# Designing an antibody against an MqsA family antitoxin

The target is a type II toxin-antitoxin system MqsA family antitoxin from Chloroflexota.

Target sequence: MICIICRQTDLIDGFTSIPLERDEFRLLIRNIPAQVCPNCGEAIVDEVAAIRLLDKAESIFEQGVMEGTHEY

Starting antibody Fv, numbered sequentially along each chain: VH: EVHLLESGGNLVQPGGSLRLSCAASGFTFSNSAMSWVRQAPGKGLEWVSGVLGYGGFTDYADAVKGRFTITRDNSKNTLYLQMNSLRAEDTAIYYCAKDFGGGGYDGFGSWGQGTLVTVSS VL: DIQMTQSPSSLSASVGDRVTITCQASQDISNYLAWYQQKPGKAPELRIYDASKLQTGVPSRFSGSGSGTDFTFTISSLQPEDIATYYCQQYDFTTLTFGPGTKVDIK

Backbone model:
């Protein structure tokens, strides 16, 4: 699938990082599976990965961890 | 192709203000973490401020907290640095940098050519 | 803020020599460390990320290792085009810090 942003190249399998914030909590989740544009860096996370990401983040929030970088 | 172009560097007096701009193209600006990194003449690199992608948070090095404000305008694909209460030690080349790996910090994969700020009486 | 140190501050070596630069963090940063090369008059260029991963297009003579607080950058066989200043940089979350740099020259 060609990148819909830059229209220069196809997306490839890769990873992205997404910051998540709720109230005073500041998290960065790294190594999220995504389709990535090697030209412009556009990343598309599918529904399965998005659900797991949100479940991971909720678990971290429930543990009371205020800030940090976490792996998917 | 990722392209970053800084502008707004100038000679200013101590206590003065200056606003730097970085025009960005070739990527989804709103998804990317962006930073300002400065280098005083003959000195090393110093991270100044950054803003995460996906509407994420901003942060500042201690040396500039309260004086500098980073903002991003996703509609114009432009990163800004408002610098107030400038001091002689703020004299540096200011680089705009784009993070390699996405919305968080994974390393600065793309850099502009820099814009020179000189703070002198 | 997390403080970063580098050793040595400068070095001279012959073409073909193995060059090793170390970087230390004031606290555990896991593997969230990058190495940059900066040639005179140029912007820095990313060489290594996540302590040990080569950026695309970087020659295989460059490598990185370490985790926690102690990190190493190695050029296995120094080439003339490797004359530069090398910086480590931590990115363990909200604030970022560069090391002071290591200047590499050819003797």
């Amino acid at each position: 699938m060609i990148c819909i942003i830059c229209r220069q190249t196809d997306l490839i399998d890769g990873f992205t990082s997404i910051p998540l914030e709720r109230d005073e909590f500041r998290l960065l989740i790294r190594n999220i599976p995504a389709q990535v544009c090697p030209n412009c860096g556009e990343a598309i996370v599918d529904e399965v990965a998005a659900i797991r990401l949100l479940d991971k983040a909720e678990s971290i929030f429930e543990q009371g961890v205020m800030e940090g970088t976490h792996e998917y | 192709e990722v392209h970053l172009l800084e502008s707004g560097g100038n000679l200013v007096q101590p206590g003065g203000s200056l606003r730097l701009s970085c025009a960005a193209s070739g990527f989804t600006f709103s998804n990317s973490a962006m930073s300002w990194v400065r280098q005083a003449p003959g000195k090393g690199l110093e991270w100044v401020s950054g803003v995460l992608g996906y509407g994420g948070f901003t942060d500042y090095a201690d040396a500039v907290k309260g004086r500098f404000t980073i903002t991003r305008d996703n509609s114009k694909n432009t990163l800004y640095l408002q610098m107030n209460s400038l001091r002689a030690e703020d004299t540096a080349i200011y680089y705009c940098a784009k993070d390699f790996g996405g919305g968080g910090y994974d390393g600065f994969g793309s850099w502009g050519q820099g814009t020179l700020v000189t703070v002198s009486s | 803020d997390i403080q970063m140190t580098q050793s040595p501050s400068s070095l001279s070596a012959s073409v073909g020599d193995r060059v090793t630069i170390t970087c230390q963090a004031s606290q555990d940063i896991s593997n969230y460390l990058a190495w940059y090369q900066q040639k005179p008059g140029k912007a820095p260029e990313l060489r290594i990320y996540d302590a040990s991963k080569l950026q695309t297009g970087v020659p295989s003579r460059f490598s990185g290792s370490g985790s926690g607080t102690d990190f190493t950058f190695t050029i296995s066989s120094l080439q003339p085009e490797d004359i530069a200043t090398y910086y480590c940089q931590q990115y363990d979350f909200t604030t970022l810090t560069f090391g002071p740099g290591t200047k590499v020259d050819i003797k």

Every structure and binding outcome here comes from computation, and none has been measured.

## Loops facing the target's strands

Problem: Heavy Gly56 in CDR-H2 grazes target Pro19, while heavy Asp106 in CDR-H3 hydrogen-bonds to target Ser17 and forms a salt bridge with Arg30. What does heavy Gly56Asn/Asp106Lys do?

Solution: It is predicted to weaken binding, so the starting design stays. The mutant cannot be placed reliably on the target. Lysine probably repels the arginine that aspartate attracts, though the asparagine may also contribute.

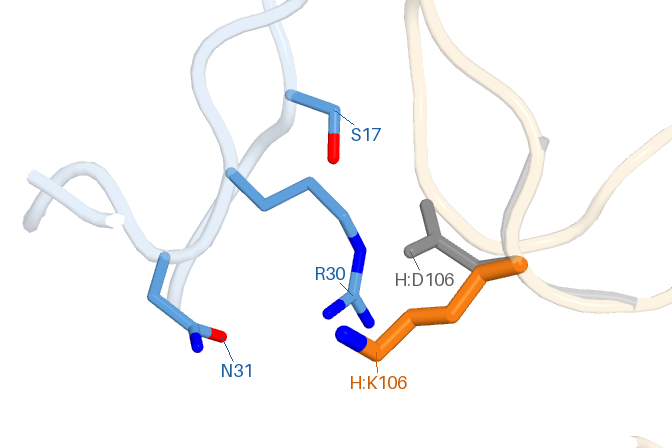
Heavy Asp106Lys is overlaid on the earlier pose, with the old side chain gray, the new one orange and target Ser17, Arg30 and Asn31 blue. Here and below, any dashes link polar atoms that lie close in one sampled model; some don't hold up in repeat predictions, and the text doesn't count them.

Problem: Heavy Gly104 in CDR-H3 brushes target Ser17 and Leu28, and light Thr94 in CDR-L3 rests against target Arg26. How does heavy Gly104Leu/light Thr94Ile fare?

Solution: Predicted binding weakens, and the mutant is dropped. No dependable pose emerges. Leucine may crowd the target's strands, but its effect cannot be separated from the isoleucine's.

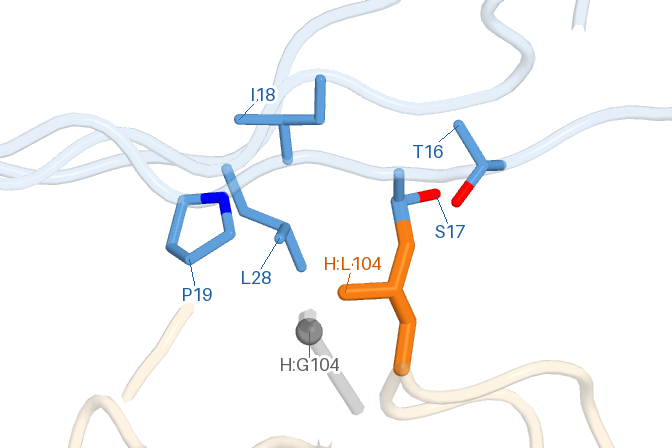
Heavy Gly104Leu is shown with target Ser17, Ile18 and Leu28.

Problem: Heavy Phe29 in CDR-H1 has no consistent target contact. Light Tyr32 in CDR-L1 lies against target Arg30 and Thr69 and hydrogen-bonds to Glu71. What follows from heavy Phe29Leu/light Tyr32Trp?

Solution: Binding is predicted to stay about the same, and the starting design remains. Tryptophan keeps the packing but loses the hydrogen bond. Gains elsewhere, including a backbone hydrogen bond from heavy Tyr105 to target Arg30, may offset that loss.

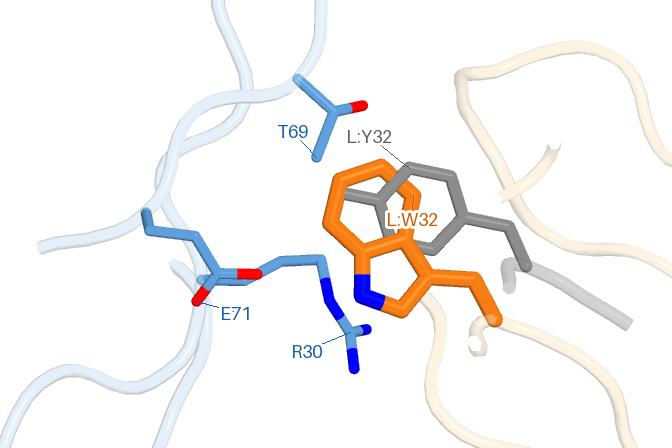
Light Tyr32Trp is shown with target Arg30, Thr69 and Glu71.

Problem: In CDR-H3, heavy Gly103 hydrogen-bonds backbone to backbone with target Ser17, and heavy Tyr105 skims target Leu28 and Arg30. What happens with heavy Gly103Asn/Tyr105Asp?

Solution: The pair is predicted to weaken binding and is set aside. With the pose uncertain, the cause is a guess: asparagine could disturb the backbone pairing, or the loop could miss its aromatic ring.

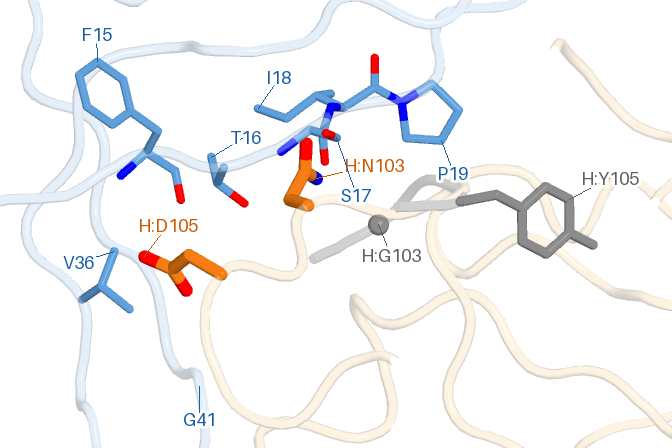
Heavy Gly103Asn/Tyr105Asp is overlaid on the earlier pose, with target Thr16, Ser17 and Val36.

Problem: Heavy Gly56 only grazes target Pro19, and heavy Gly101 in CDR-H3 makes faint contact with target Phe15, Thr16 and Ser17. What comes of heavy Gly56Ala/Gly101Val?

Solution: This mutant is predicted to strengthen binding and becomes the best design so far. Alanine packs against target Pro19, valine against Thr16 and Val36, and heavy Phe100 reaches target Pro38. The added nonpolar contact seems to outweigh the loss of heavy Asp106's bonds to target Ser17 and Arg30, though neither substitution can be credited alone.

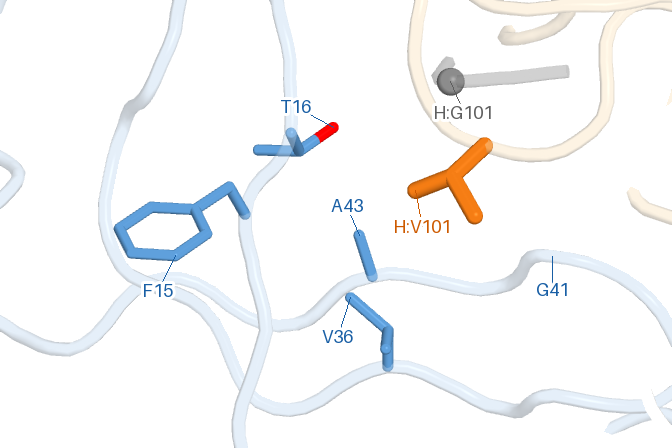
Heavy Gly101Val is shown with target Phe15, Thr16 and Val36.

Problem: In the best design so far, heavy Gly104 makes a backbone hydrogen bond to target Ser17. What does heavy Gly104Trp do?

Solution: It is predicted to weaken binding greatly, so glycine stays. The mutant has no reliable pose, probably because the bulky indole cannot fit where the loop runs against the strand.

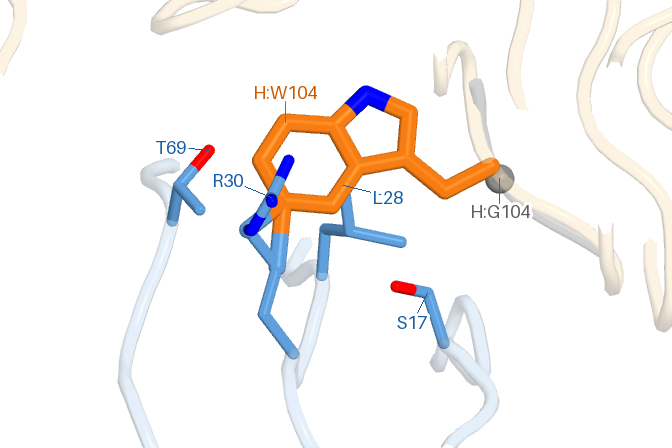
Heavy Gly104Trp is shown with target Ser17, Leu28 and Arg30.

Problem: Heavy Phe57 in CDR-H2 leans on target Arg26, and heavy Asp106 now lacks a steady target partner. How does heavy Phe57Ser/Asp106Glu fare?

Solution: Predicted binding strengthens, and both substitutions are carried forward. Serine hydrogen-bonds to target Glu21 and Arg26, and its backbone also bonds to Glu21. Glutamate recovers the hydrogen bond to target Ser17 and the salt bridge with Arg30, plausibly through its longer reach. Heavy Ala56 gains packing against target Glu21, and heavy Val101 trades packing against target Thr16 for a backbone hydrogen bond. Either substitution, or both, could supply the gain.

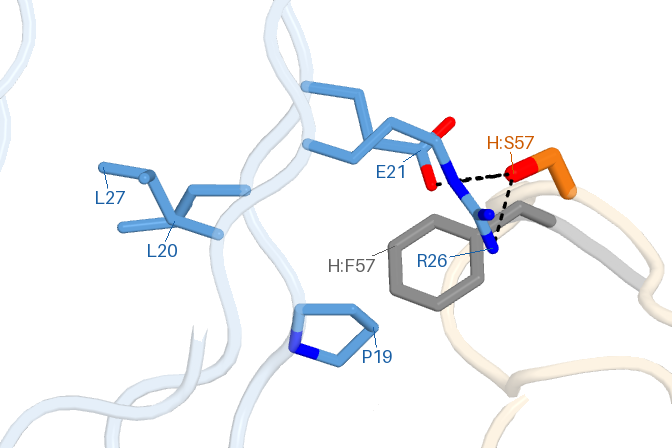
Heavy Phe57Ser is shown with target Pro19, Glu21 and Arg26.

Problem: Heavy Gly102 in CDR-H3 lightly touches target Thr16 and Ser17. What is the effect of heavy Gly102Leu?

Solution: Binding is predicted to weaken sharply, and the mutant is discarded. Leucine makes a backbone hydrogen bond to target Thr16 and packs against Gly41 and Glu42. However, heavy Val101 loses target Thr16 and Val36, and heavy Tyr54 loses target Ile18. The larger residue appears to win its contacts by displacing others.

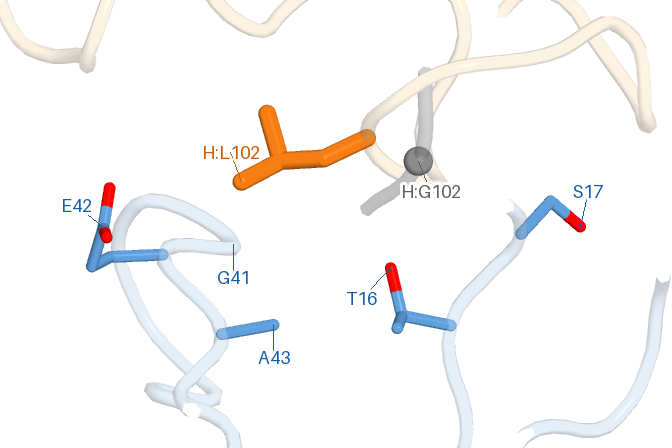
Heavy Gly102Leu is shown with target Thr16, Gly41 and Glu42.

## CDR-L3 and the first two heavy loops

Problem: In CDR-L3, light Tyr91 just reaches target Arg30, and light Asp92 grazes target Thr69. What does light Tyr91Phe/Asp92Ser change?

Solution: Predicted binding is essentially unchanged, and the mutant is not kept. Neither new residue holds a steady target contact, suggesting that the hydroxyl and the charge they remove matter little here.

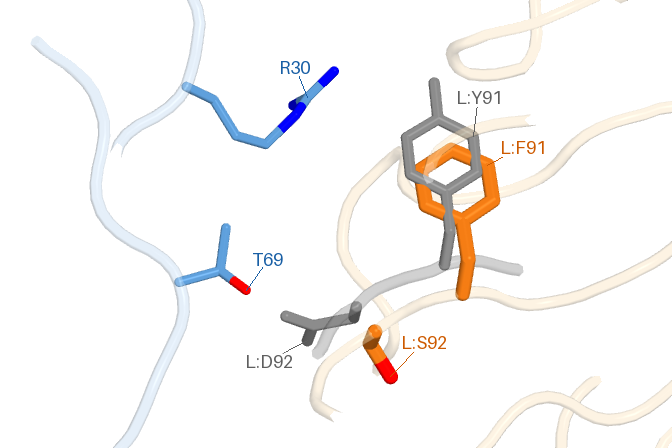
Light Tyr91Phe/Asp92Ser is shown with target Arg30 and Thr69.

Problem: Heavy Gly26 in CDR-H1 brushes the target's loop residues Ile5 and Cys40, while light Asp92 grazes target Thr69. What about heavy Gly26Val/light Asp92Gln?

Solution: The pair is predicted to weaken binding greatly and is dropped. Valine meets target Cys6, glutamine finds no lasting partner, and heavy Val101 shifts its packing from target Val36 to Thr16. A similar shift is harmless in the previous mutant, so the contacts do not explain this result.

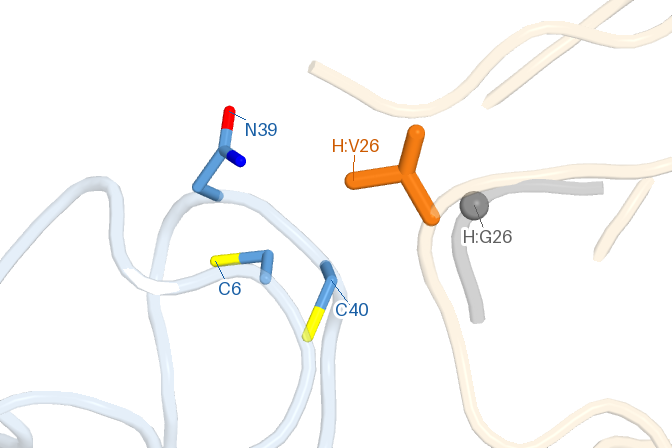
Heavy Gly26Val is shown with target Cys6, Asn39 and Cys40.

Problem: Heavy Gly53 in CDR-H2 skims target Pro19, and light Phe93 in CDR-L3 lies across target Arg26, Leu28 and Gly68. How does heavy Gly53Ile/light Phe93His fare?

Solution: Predicted binding weakens severely, so neither substitution is kept. No trustworthy pose is found. Isoleucine may crowd its loop, or the more polar histidine may be a poor replacement for the phenyl ring.

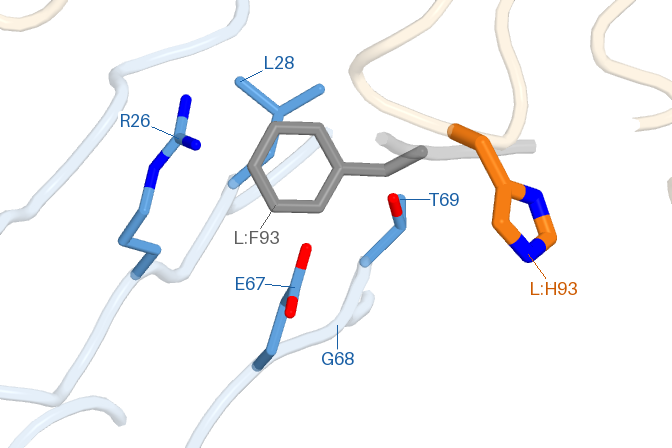
Light Phe93His is shown with target Arg26, Leu28 and Gly68.

Problem: Heavy Ser57 hydrogen-bonds to target Glu21 and Arg26 through its side chain, and to Glu21 through its backbone. What does heavy Ser57Gly do?

Solution: It is predicted to leave binding about level, and serine stays. Glycine retains the backbone bond to target Glu21, which suggests that the hydroxyl is dispensable and that a close backbone approach matters more.

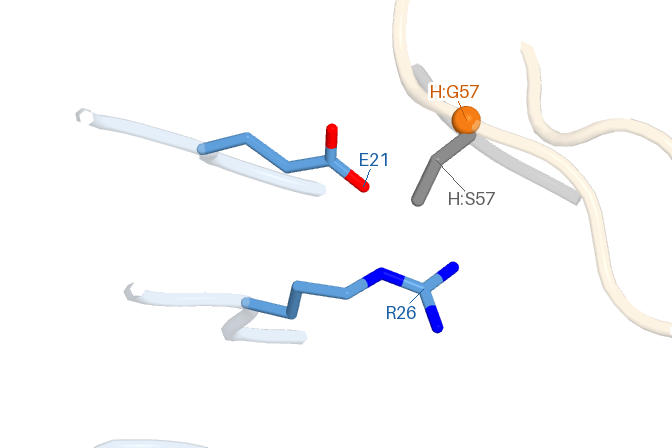
Heavy Ser57Gly is shown with target Glu21 and Arg26.

## Aromatic positions in the heavy loops

Problem: Heavy Tyr105 in CDR-H3 makes only glancing contact with target Leu28 and Arg30. What follows from heavy Tyr105Trp?

Solution: Tryptophan is predicted to strengthen binding and joins the best design so far. It merely brushes target Ser17, Leu28 and Arg30, so direct contacts do not account for the gain. The larger ring might steady the loop.

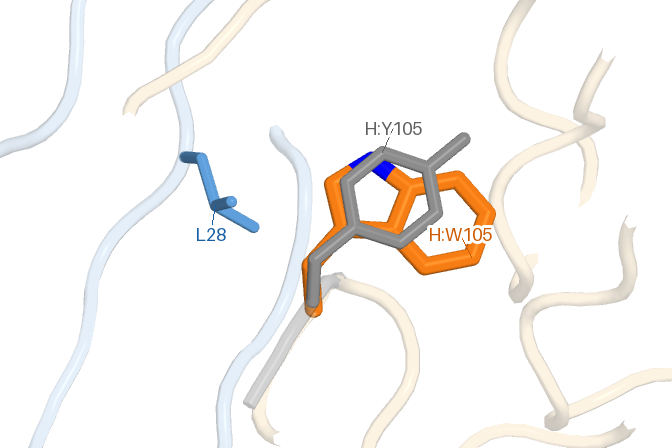
Heavy Tyr105Trp is shown with target Leu28.

Problem: Heavy Phe27 in CDR-H1 grazes target Ile5 and Cys40, and heavy Phe100 in CDR-H3 skims target Cys40 and Gly41. What happens with heavy Phe27Ile/Phe100Trp?

Solution: The mutant is predicted to weaken binding greatly and is set aside. Both new residues keep the same faint contacts, leaving the loss unexplained. The phenylalanines may help shape the antibody's own loops.

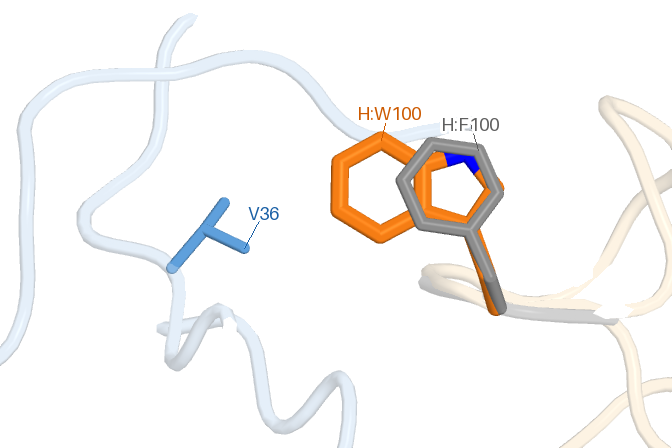
Heavy Phe100Trp is shown with target Val36.

Problem: Heavy Phe27 lightly touches target Ile5 and Cys40, while heavy Ser57 hydrogen-bonds to target Glu21 and Arg26. What comes of heavy Phe27Gln/Ser57Phe?

Solution: Predicted binding weakens sharply, and the pair is dropped. Glutamine packs against target Asn39 and Cys40 and hydrogen-bonds to their backbone, but heavy Val2 and Lys98 lose their hold on that cysteine. Phenylalanine covers target Pro19, Glu21 and Arg26 without any of serine's hydrogen bonds. Either exchange could cost more than it returns.

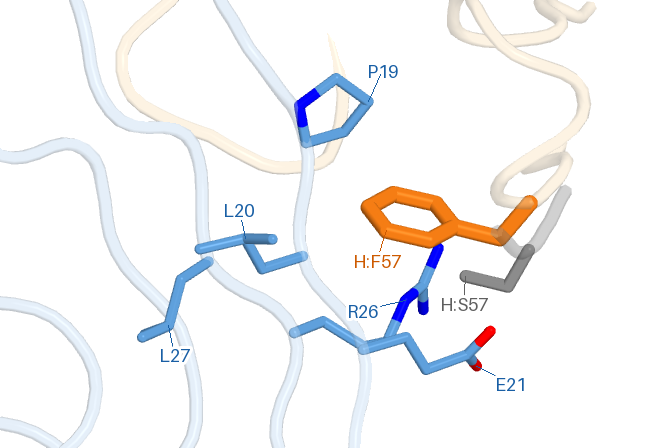
Heavy Ser57Phe is shown with target Pro19, Glu21 and Arg26.

Problem: Heavy Trp105 has only marginal contact with target Ser17, Leu28 and Arg30. What does heavy Trp105Asp do?

Solution: Aspartate is predicted to weaken binding severely, so tryptophan remains. The mutant cannot be placed with confidence. Although target Arg30 is nearby, this position seems to need aromatic bulk more than a complementary charge.

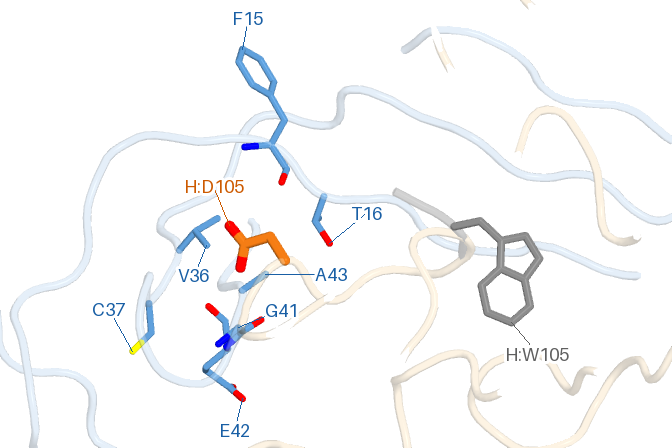
Heavy Trp105Asp is overlaid on the earlier pose, with target Phe15, Val36 and Glu42.

## CDR-H3 beside target Ser17

Problem: Heavy Gly104 bonds through its backbone to target Ser17, and light Asp92 brushes target Thr69. How does heavy Gly104Asn/light Asp92Glu fare?

Solution: Binding is predicted to weaken greatly, and neither substitution is kept. No dependable pose emerges. Asparagine is the likelier cause, given the other mutants at heavy 104, though this pair does not isolate it.

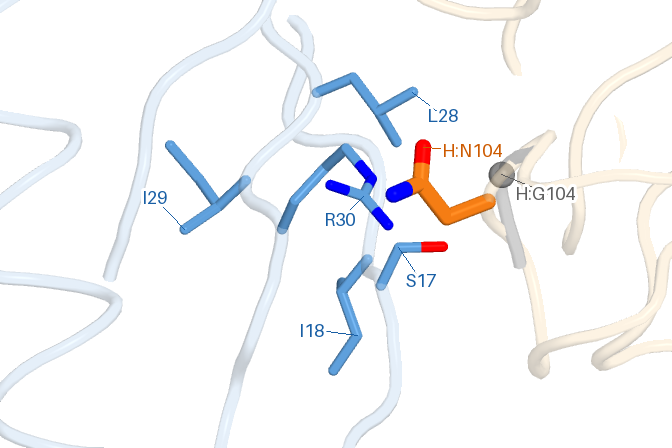
Heavy Gly104Asn is overlaid on the earlier pose, with target Ser17, Leu28 and Arg30.

Problem: With heavy Gly104 still making its backbone bond to target Ser17, what is the effect of heavy Gly104Ser?

Solution: Even serine is predicted to weaken binding sharply, so glycine stays. The new residue rests against target Leu28 but loses the bond to Ser17. That bond probably requires a closeness or backbone shape that only glycine allows.

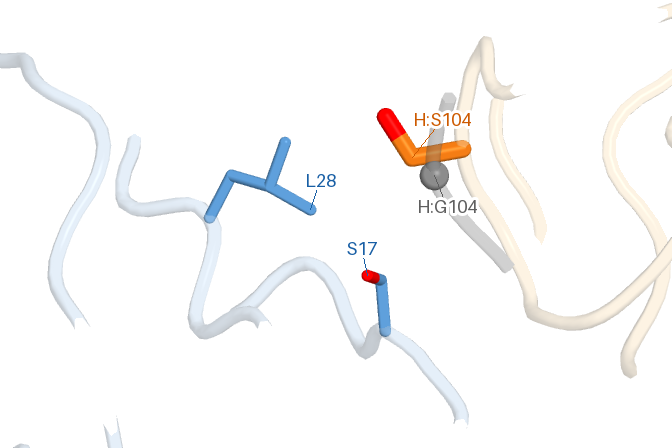
Heavy Gly104Ser is shown with target Ser17 and Leu28.

## The whole interface

The best design overall carries heavy Gly56Ala/Phe57Ser/Gly101Val/Tyr105Trp/Asp106Glu. Together these substitutions are predicted to strengthen binding greatly over the start, with moderate confidence in the modelled interface.

Final design: VH: EVHLLESGGNLVQPGGSLRLSCAASGFTFSNSAMSWVRQAPGKGLEWVSGVLGYGASTDYADAVKGRFTITRDNSKNTLYLQMNSLRAEDTAIYYCAKDFVGGGWEGFGSWGQGTLVTVSS VL: DIQMTQSPSSLSASVGDRVTITCQASQDISNYLAWYQQKPGKAPELRIYDASKLQTGVPSRFSGSGSGTDFTFTISSLQPEDIATYYCQQYDFTTLTFGPGTKVDIK

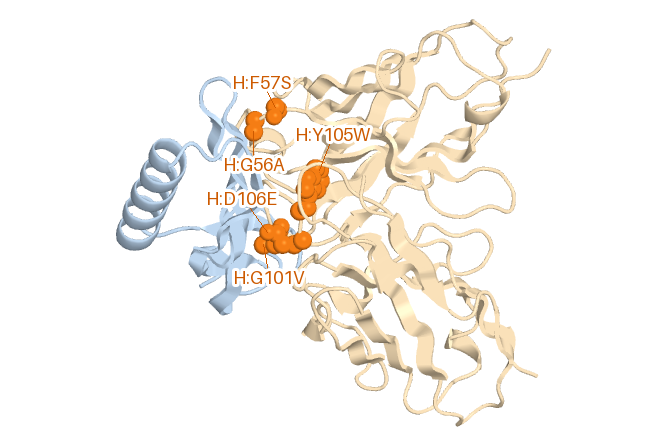
The final complex shows the target in pale blue, the antibody in pale orange and the side chains that differ from the start as orange spheres.

The predictions favor a CDR-H3 that lies close along the target strand containing Thr16 and Ser17. That means glycine at heavy 102 to 104, with the last two bonding through their backbone to target Ser17. Around them, the favored residues are valine at heavy 101 against target Val36, tryptophan at heavy 105 and glutamate at heavy 106, which in the final model hydrogen-bonds to target Ser17.

In CDR-H2, they favor nonpolar packing from heavy Leu52, Tyr54 and Ala56 around target Ile18 and Pro19, and a small residue at heavy 57 whose backbone can reach target Glu21. The best model also keeps two salt bridges, heavy Asp59 with target Arg26 and light Asp50 with target Arg30. Aromatic rings cover the neighboring strands, light Tyr32 at target Arg30 and Thr69, and light Phe93 at target Arg26, Leu28 and Gly68. Heavy Val2 and Lys98 hold target Cys40, and heavy Thr28 bonds to target Glu42.

The predictions disfavor any side chain tried at heavy 104, bulk at heavy 102 and aspartate at heavy 105. Paired substitutions also argue, less certainly, against lysine at heavy 106 and against replacing heavy Gly26, Phe27, Gly53, Phe100, Gly103 or light Phe93. Above all, they warn against adding contacts at the cost of the backbone hydrogen bonds already in place.